# Substitutions in a minibinder against a barstar domain protein

The target was a barstar (barnase inhibitor) domain-containing protein from Flavobacteriaceae, possibly represented here by just one domain.

Target sequence: MNYQGIVLFNNVDHFDKAINNYEDNDAKIIEFDIEEISNSQQLHFELKSRLYLPSYYNNTFESLLECMLEYEIDEDGLVLIFEQMDKLPFKNLYSLLDVFATVAKAKQEEGLKFVVLAQVDNAYFKLYKPLNTPDFICWNEKEKK

Starting binder, 63 residues: SDIRITEEEGQELGEALFDFLWDIPEEAERLEGEFGQEFVDAVDDITNKIMYDFYELIDELLQ

Folding the sequences together gives this model.
């Protein structure tokens, strides 16, 4: 697995296999529960809690970017896992993906692995607005449409 | 009716809708002091529903 940035999955078996492969390679794994996130406040709470973000995190995507750019990633890499990511409200989804793509580019320039495994229920899922860092999001190769 | 659009037309329509709906919740936040957080939350909910309903319509027109 040589991904950097966001990898989209529709097939749950492919998604589960990818998770297992990263676990077998000693990557740090952080899983988020989207079903418990229904608004921006809950999303930011989940992000802060699961990532152990510092007290200056102010529940904005600008602050998330600042925190993640400074986030320490060891030589084995960091993998974030989102199930049913297309259930997020569209502004939250876009902003979150845009932050993660930007962080992935920055971490790649440092030689650090940062991967976001994102499962979506919609087989036709598509970002109608390109990310500001568009080269750091792709479909899993077995699911290319 | 069996209306179809191209992938490029669908992308252009989806992007235009995204840009249009993106600013509406921000305008509601600017007015928050007049109407309160419940108004802002309702605007967010409505714009989100509109966005995803239109994406479903675009997807149907591509098929």

The site had two main parts on the target: a patch formed by P89, F90, K91 and Y94, and a loop bearing K126, Y128 and K129. From the binder's first helix, F18 and W22 rested against the patch, while Q11, E15 and D19 made polar contacts with the loop. From its second helix, N48, M51 and Y52 gathered around target F90, and Y55, I58 and D59 met target Y128.

All structures and binding outcomes described here were predicted by a model, and none was measured. Each trial made substitutions in the reference, meaning the best design up to that point, and was judged against it.

## Trial 1: Q11->E + Y52->N

The pair Q11->E + Y52->N was predicted to be harmful. Binder Q11 had hydrogen-bonded to target K126 and the backbone of Y128, while binder Y52 had lain against target P89 and F90 and bonded to the backbone of L88. The variant could not be placed reliably on the target, so its contacts offered no explanation, and neither substitution could be singled out.

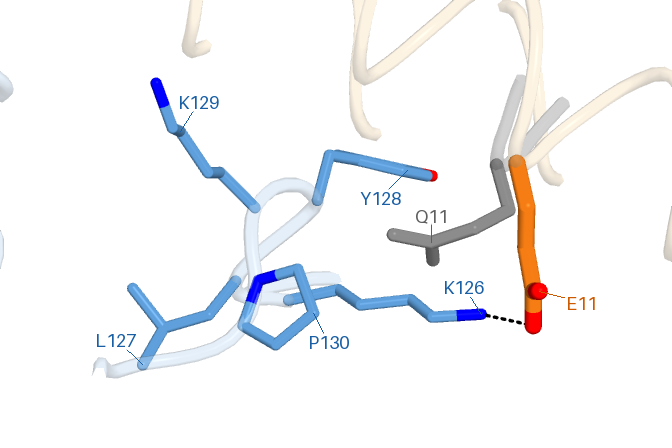
Q11->E is shown near target K126, Y128 and K129, with the old side chain in gray, the new one in orange and target residues in blue. Each close-up shows one of several predicted models, with close polar atoms joined by dashes; only those that persist from model to model count as bonds in the text.

## Trial 2: Q11->V

The calculation disfavored Q11->V. Glutamine had bonded to both target K126 and the Y128 backbone, whereas valine only grazed those residues. Valine is shorter and its side chain cannot form hydrogen bonds, which suggested that this position needed both reach and a polar tip.

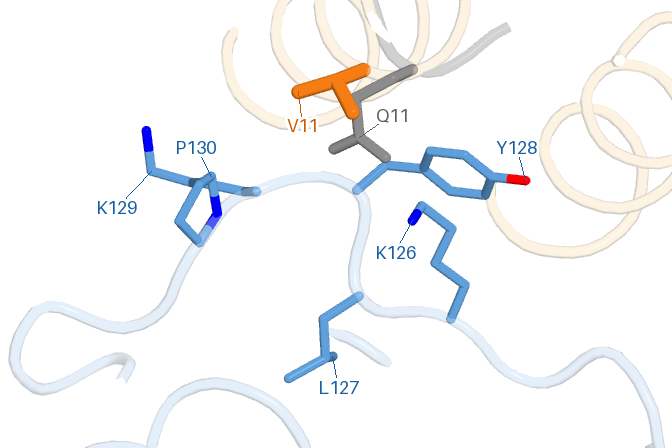
Q11->V is shown beside the target loop from K126 to P130.

## Trial 3: F18->L + I58->V

Together, F18->L + I58->V were predicted to be harmful. The ring of binder F18 had spanned target F90, Y94 and K129, and binder I58 had leaned on target Y128. Both replacements were smaller and may have left the interface underfilled, but the model gave no dependable arrangement in which to check this.

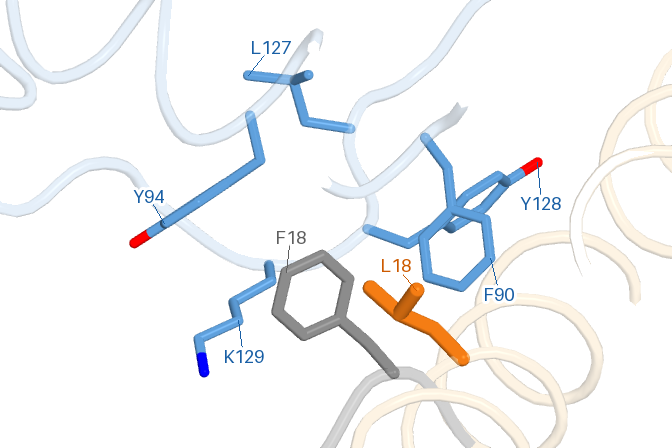
F18->L is shown among target F90, Y94 and K129.

## Trial 4: E15->H

E15->H was predicted to be harmless, with no clear gain. Glutamate had formed a salt bridge with target K129, while histidine lay against both Y128 and K129 without one. The added contact may have offset the lost charge pair. The starting design remained the reference.

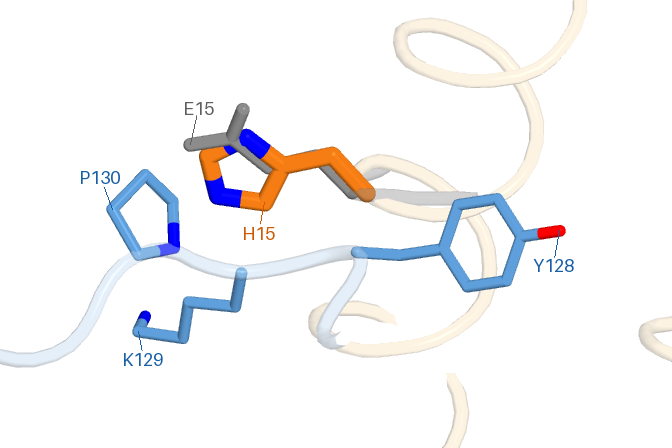
E15->H is shown next to target Y128, K129 and P130.

## Trial 5: E7->K + W22->Y

The combination E7->K + W22->Y was disfavored by the calculation. Binder W22 had covered target K91 and Y94, with a hydrogen bond from its backbone to K91. Tyrosine still touched K91 and bonded to target S95, but gave up the other interactions.

Binder E7 had only brushed target K126, and lysine found no lasting partner. The bond from binder Q11 to K126 also disappeared. Either the smaller ring or a positive charge near K126 could have been responsible.

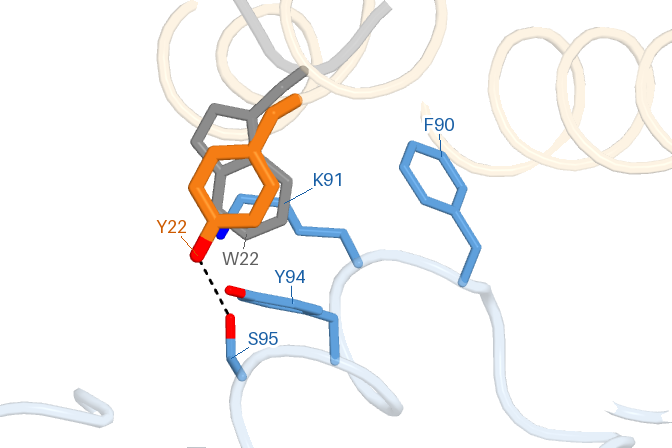
W22->Y is shown with target F90, K91, Y94 and S95.

## Trial 6: Y55->M + D59->N

Y55->M + D59->N was predicted to be helpful. Both original residues had engaged target Y128, the tyrosine by packing and the aspartate by a hydrogen bond. The flexible methionine reached target Y124 and F125 as well as Y128, and the asparagine settled against Y124.

Nearby, binder M51 gained contact with target Y128, and binder Y52 left target P89 and engaged D86. Broader coverage of the loop's aromatic rings was a plausible reason for the gain, though the two contributions were not separated. Both substitutions were carried forward.

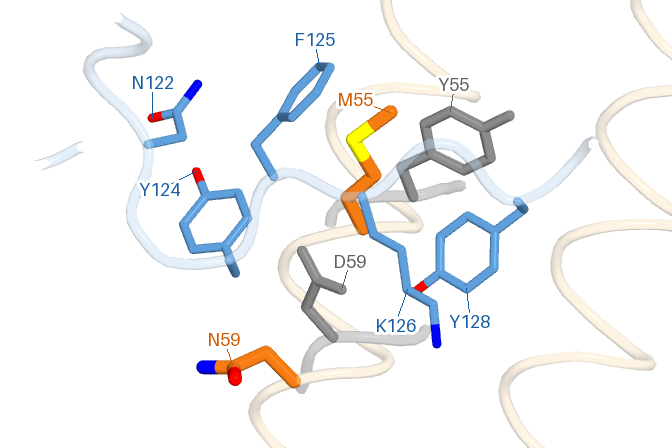
Y55->M + D59->N is shown facing target Y124, F125 and Y128.

## Trial 7: E15->K + Y52->F

The calculation strongly disfavored E15->K + Y52->F. Binder E15 had rested on target K129, but lysine made only a glancing contact with Y128, and the salt bridge from binder D19 to K129 vanished too. Repulsion between the lysines was a possible cause.

Phenylalanine, lacking tyrosine's hydroxyl, lost the hydrogen bonds to the backbone of target D86 and L88, along with most of the packing. Binder M55 and E56 also came away from target Y124, so both helices were affected.

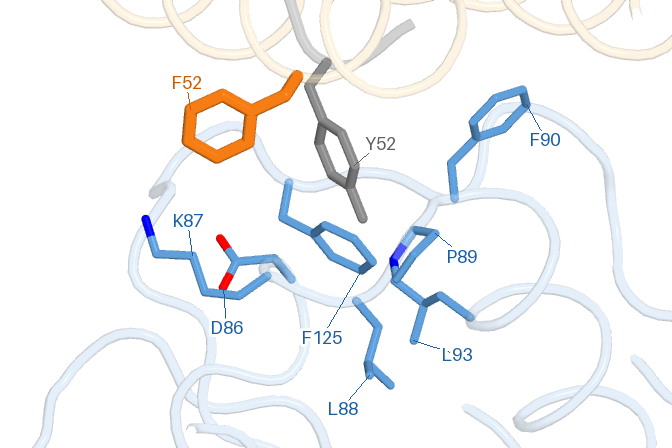
Y52->F is shown near target D86, L88, F90 and F125.

## Trial 8: W22->Y + T47->F

W22->Y + T47->F was predicted to be very harmful. Tyrosine kept only the contact with target Y94, losing tryptophan's hold on K91. Binder T47 had scarcely reached target F90, whereas phenylalanine pressed against F90 and K91.

Other contacts shifted: binder F54 gained target Y128, while binder M51 lost it and binder M55 lost target Y124. The bulky new ring may have disturbed the fit, although W22->Y had also been part of an earlier disfavored pair.

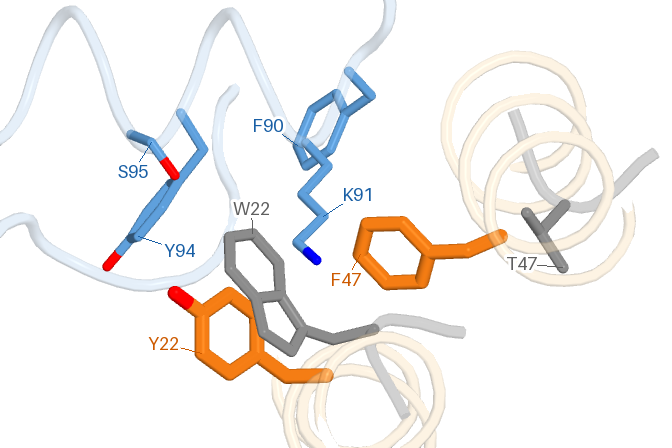
W22->Y + T47->F is shown around target F90, K91 and Y94.

## Trial 9: G14->S + E56->R

The calculation was indifferent to G14->S + E56->R. Serine added a hydrogen bond to the backbone of target Y128, which glycine had hardly touched, and arginine lay on target Y124 as glutamate had. Meanwhile, binder Y52 lost its bonds to the backbone of target D86 and L88. Gains and losses appeared to cancel, and neither substitution was kept.

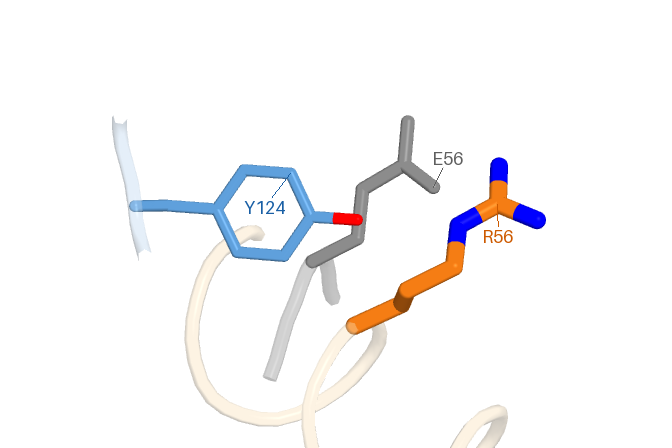
E56->R is shown beside target Y124.

## Trial 10: P25->V

On its own, P25->V was strongly favored by the calculation. Proline had made only slight contact with target K91, whereas valine packed against it. Binder E29 gained a salt bridge to the same lysine, and binder D44 met target P89, although binder W22 and Y52 each gave up a hydrogen bond.

Proline lacks the backbone amide hydrogen used in helical bonding, so replacing it may have let the first helix sit better around K91. Lysine offers both a hydrocarbon stem and a charged tip, which suit a nonpolar neighbor and an acidic one. This variant became the reference.

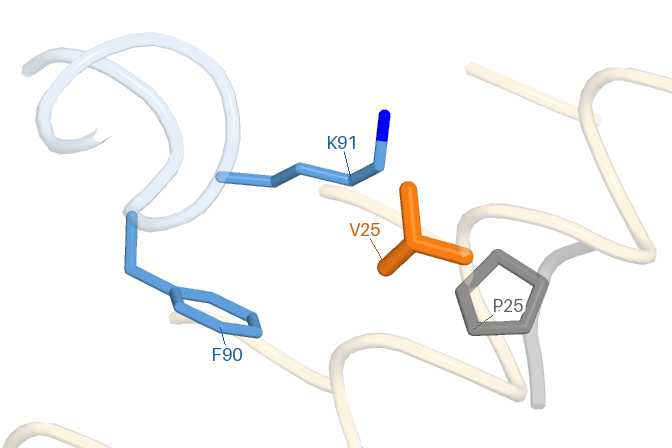
P25->V is shown with target F90 and K91.

## Trial 11: G14->Q + E15->R

G14->Q + E15->R was predicted to be highly harmful. Unlike glycine, glutamine bonded to target K126 and lay against Y128, but binder Q11 lost its bonds to those residues, and binder E7 lost a salt bridge to K126. Arginine still touched target K129 but could not replace glutamate's salt bridge.

The glutamine may have displaced a useful neighbor. As in trial 7, a positive charge at binder position 15 may also have suited this lysine-bearing loop poorly.

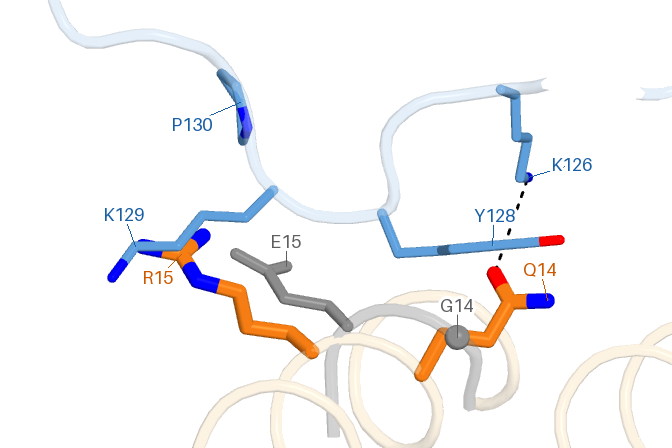
G14->Q + E15->R is shown along target K126, Y128 and K129.

## Trial 12: Y52->N + N59->E

The pair Y52->N + N59->E was predicted to be harmless but no improvement, and it was not retained. Binder Y52 had bonded to the backbone of target D86 and touched D86 and F125, while asparagine merely skimmed target N122. At binder position 59, glutamate kept the packing against target Y124 but lost the hydrogen bond. The contacts did not explain why these losses were tolerated.

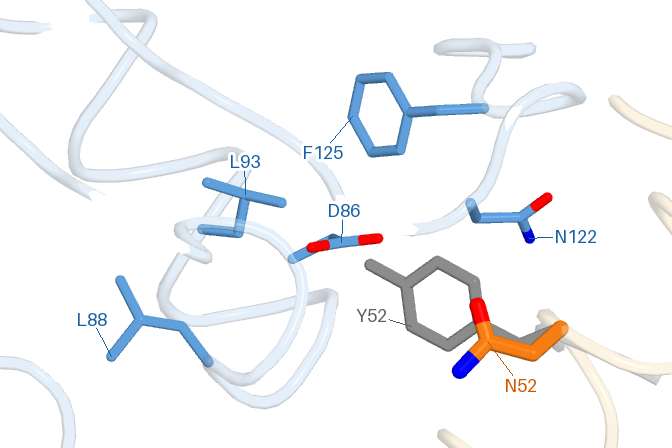
Y52->N is shown among target D86, N122 and F125.

## Trial 13: D44->N + Y52->H

The calculation favored D44->N + Y52->H. Histidine preserved tyrosine's packing and backbone bond at target D86, left F125, and added packing and a hydrogen bond at target N122. Its compact ring, with two nitrogens available for hydrogen bonding, seemed well suited to this polar corner.

Asparagine at binder position 44 removed a charge while staying against target P89. Elsewhere, binder Q37 gained a bond to target N39, while binder E7 lost its salt bridge to target K126 and binder M55 left target Y128. The credit belonged to the pair, and both entered the reference.

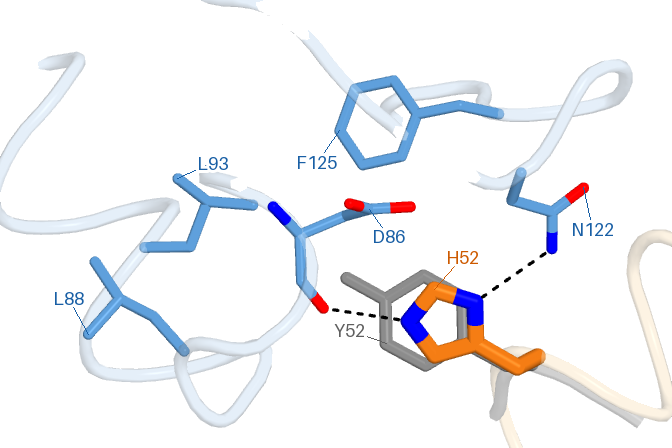
Y52->H is shown near target D86, L88, N122 and F125.

## Trial 14: F18->L + I58->L

F18->L + I58->L was predicted to be harmful. Binder L18 touched target F90, Y94 and K129 just as phenylalanine had, and binder L58 met target Y128 more fully than isoleucine. The contacts alone therefore did not account for the result. Since both pairs containing F18->L were disfavored, a broad aromatic face may have fitted there better than a branched chain.

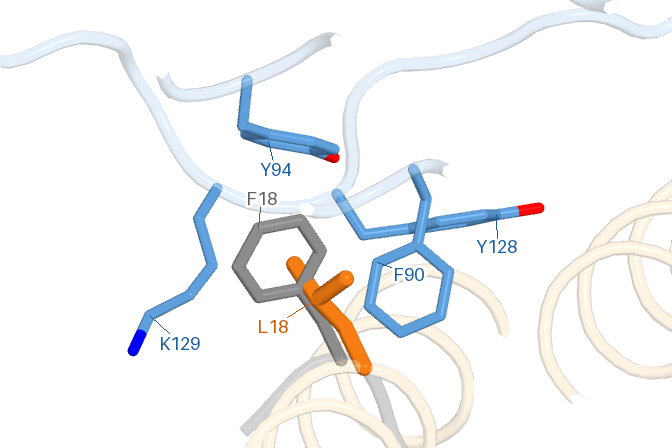
F18->L is shown against target F90, Y94, Y128 and K129.

## Trial 15: F18->G + D19->S

F18->G + D19->S was heavily disfavored by the calculation. Glycine removed the ring that had linked target F90, Y94 and K129, and serine abolished the salt bridge to K129, leaving only faint contacts at both positions. These losses probably explained much of the decline, and glycine may also have loosened the helix.

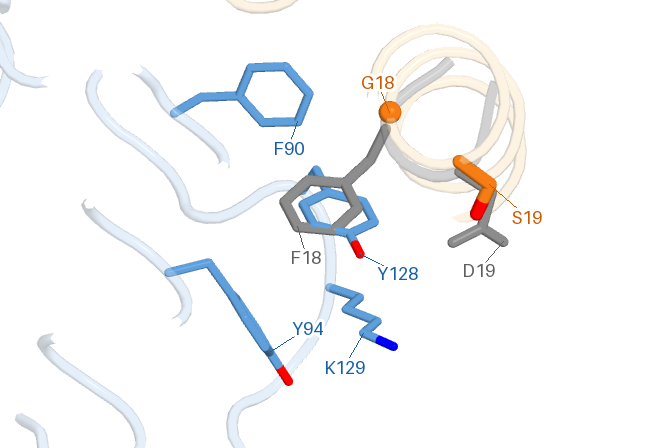
F18->G + D19->S is shown opposite target F90, Y94, Y128 and K129.

## Trial 16: V25->L

V25->L was predicted to be harmful. Leucine lay against target K91 as valine had, and binder E15 gained a salt bridge to target K129. On the binder's second helix, however, Q37, N48 and H52 lost hydrogen bonds to target N39, L88 and D86, respectively. The longer side chain may have nudged the whole binder out of alignment.

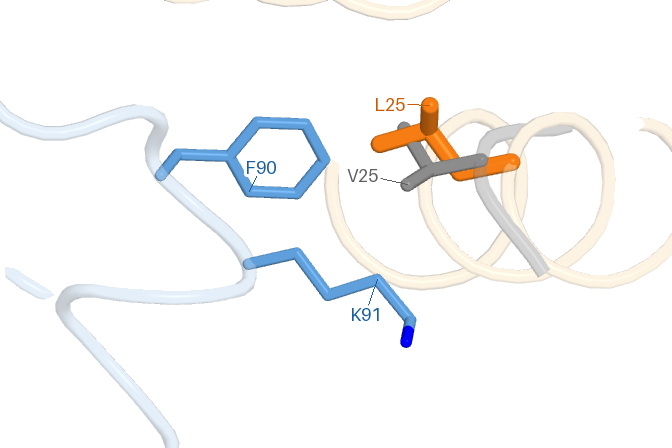
V25->L is shown next to target F90 and K91.

## The resulting design and what the target wants

The best design came from trial 13. It carried P25->V + D44->N + Y52->H + Y55->M + D59->N, had a confidently modelled interface, and was strongly favored over the start by the calculation.

Final binder sequence: SDIRITEEEGQELGEALFDFLWDIVEEAERLEGEFGQEFVDAVNDITNKIMHDFMELINELLQ

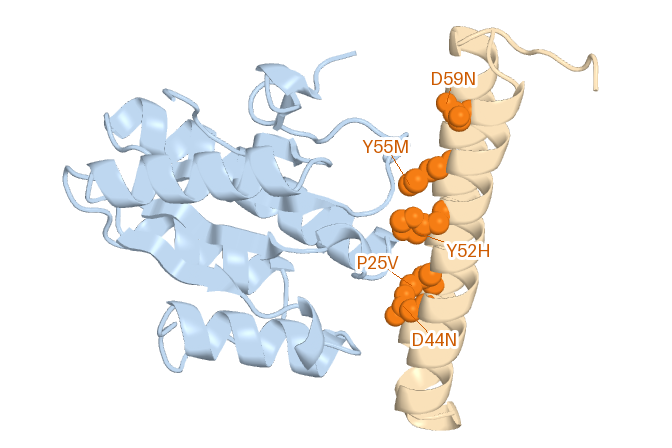
The whole final complex is shown with the target in pale blue, the binder in pale orange and the side chains that differ from the start as orange spheres.

On the binder's first helix, the predictions favored large aromatics at 18 and 22 over target F90 and Y94, and valine at 25, with an acid at 29, around target K91. Glutamine at 11 held target K126 and the Y128 backbone, while acids at 15 and 19 faced target K129, with histidine tolerated at 15.

On the second helix, they favored a design with asparagines at 44 and 48 beside target P89 and histidine at 52 between target D86 and N122. Methionines at 51 and 55 covered the target's aromatic rings, and asparagine at 59 bonded to target Y124. Support for these choices came from paired substitutions or from contacts alone.

The predictions argued against valine at binder position 11 and against proline or leucine at 25. Less directly, through paired substitutions, they also discouraged a positive charge at 15, smaller side chains at 18 or 22, and bulky ones at 14 or 47.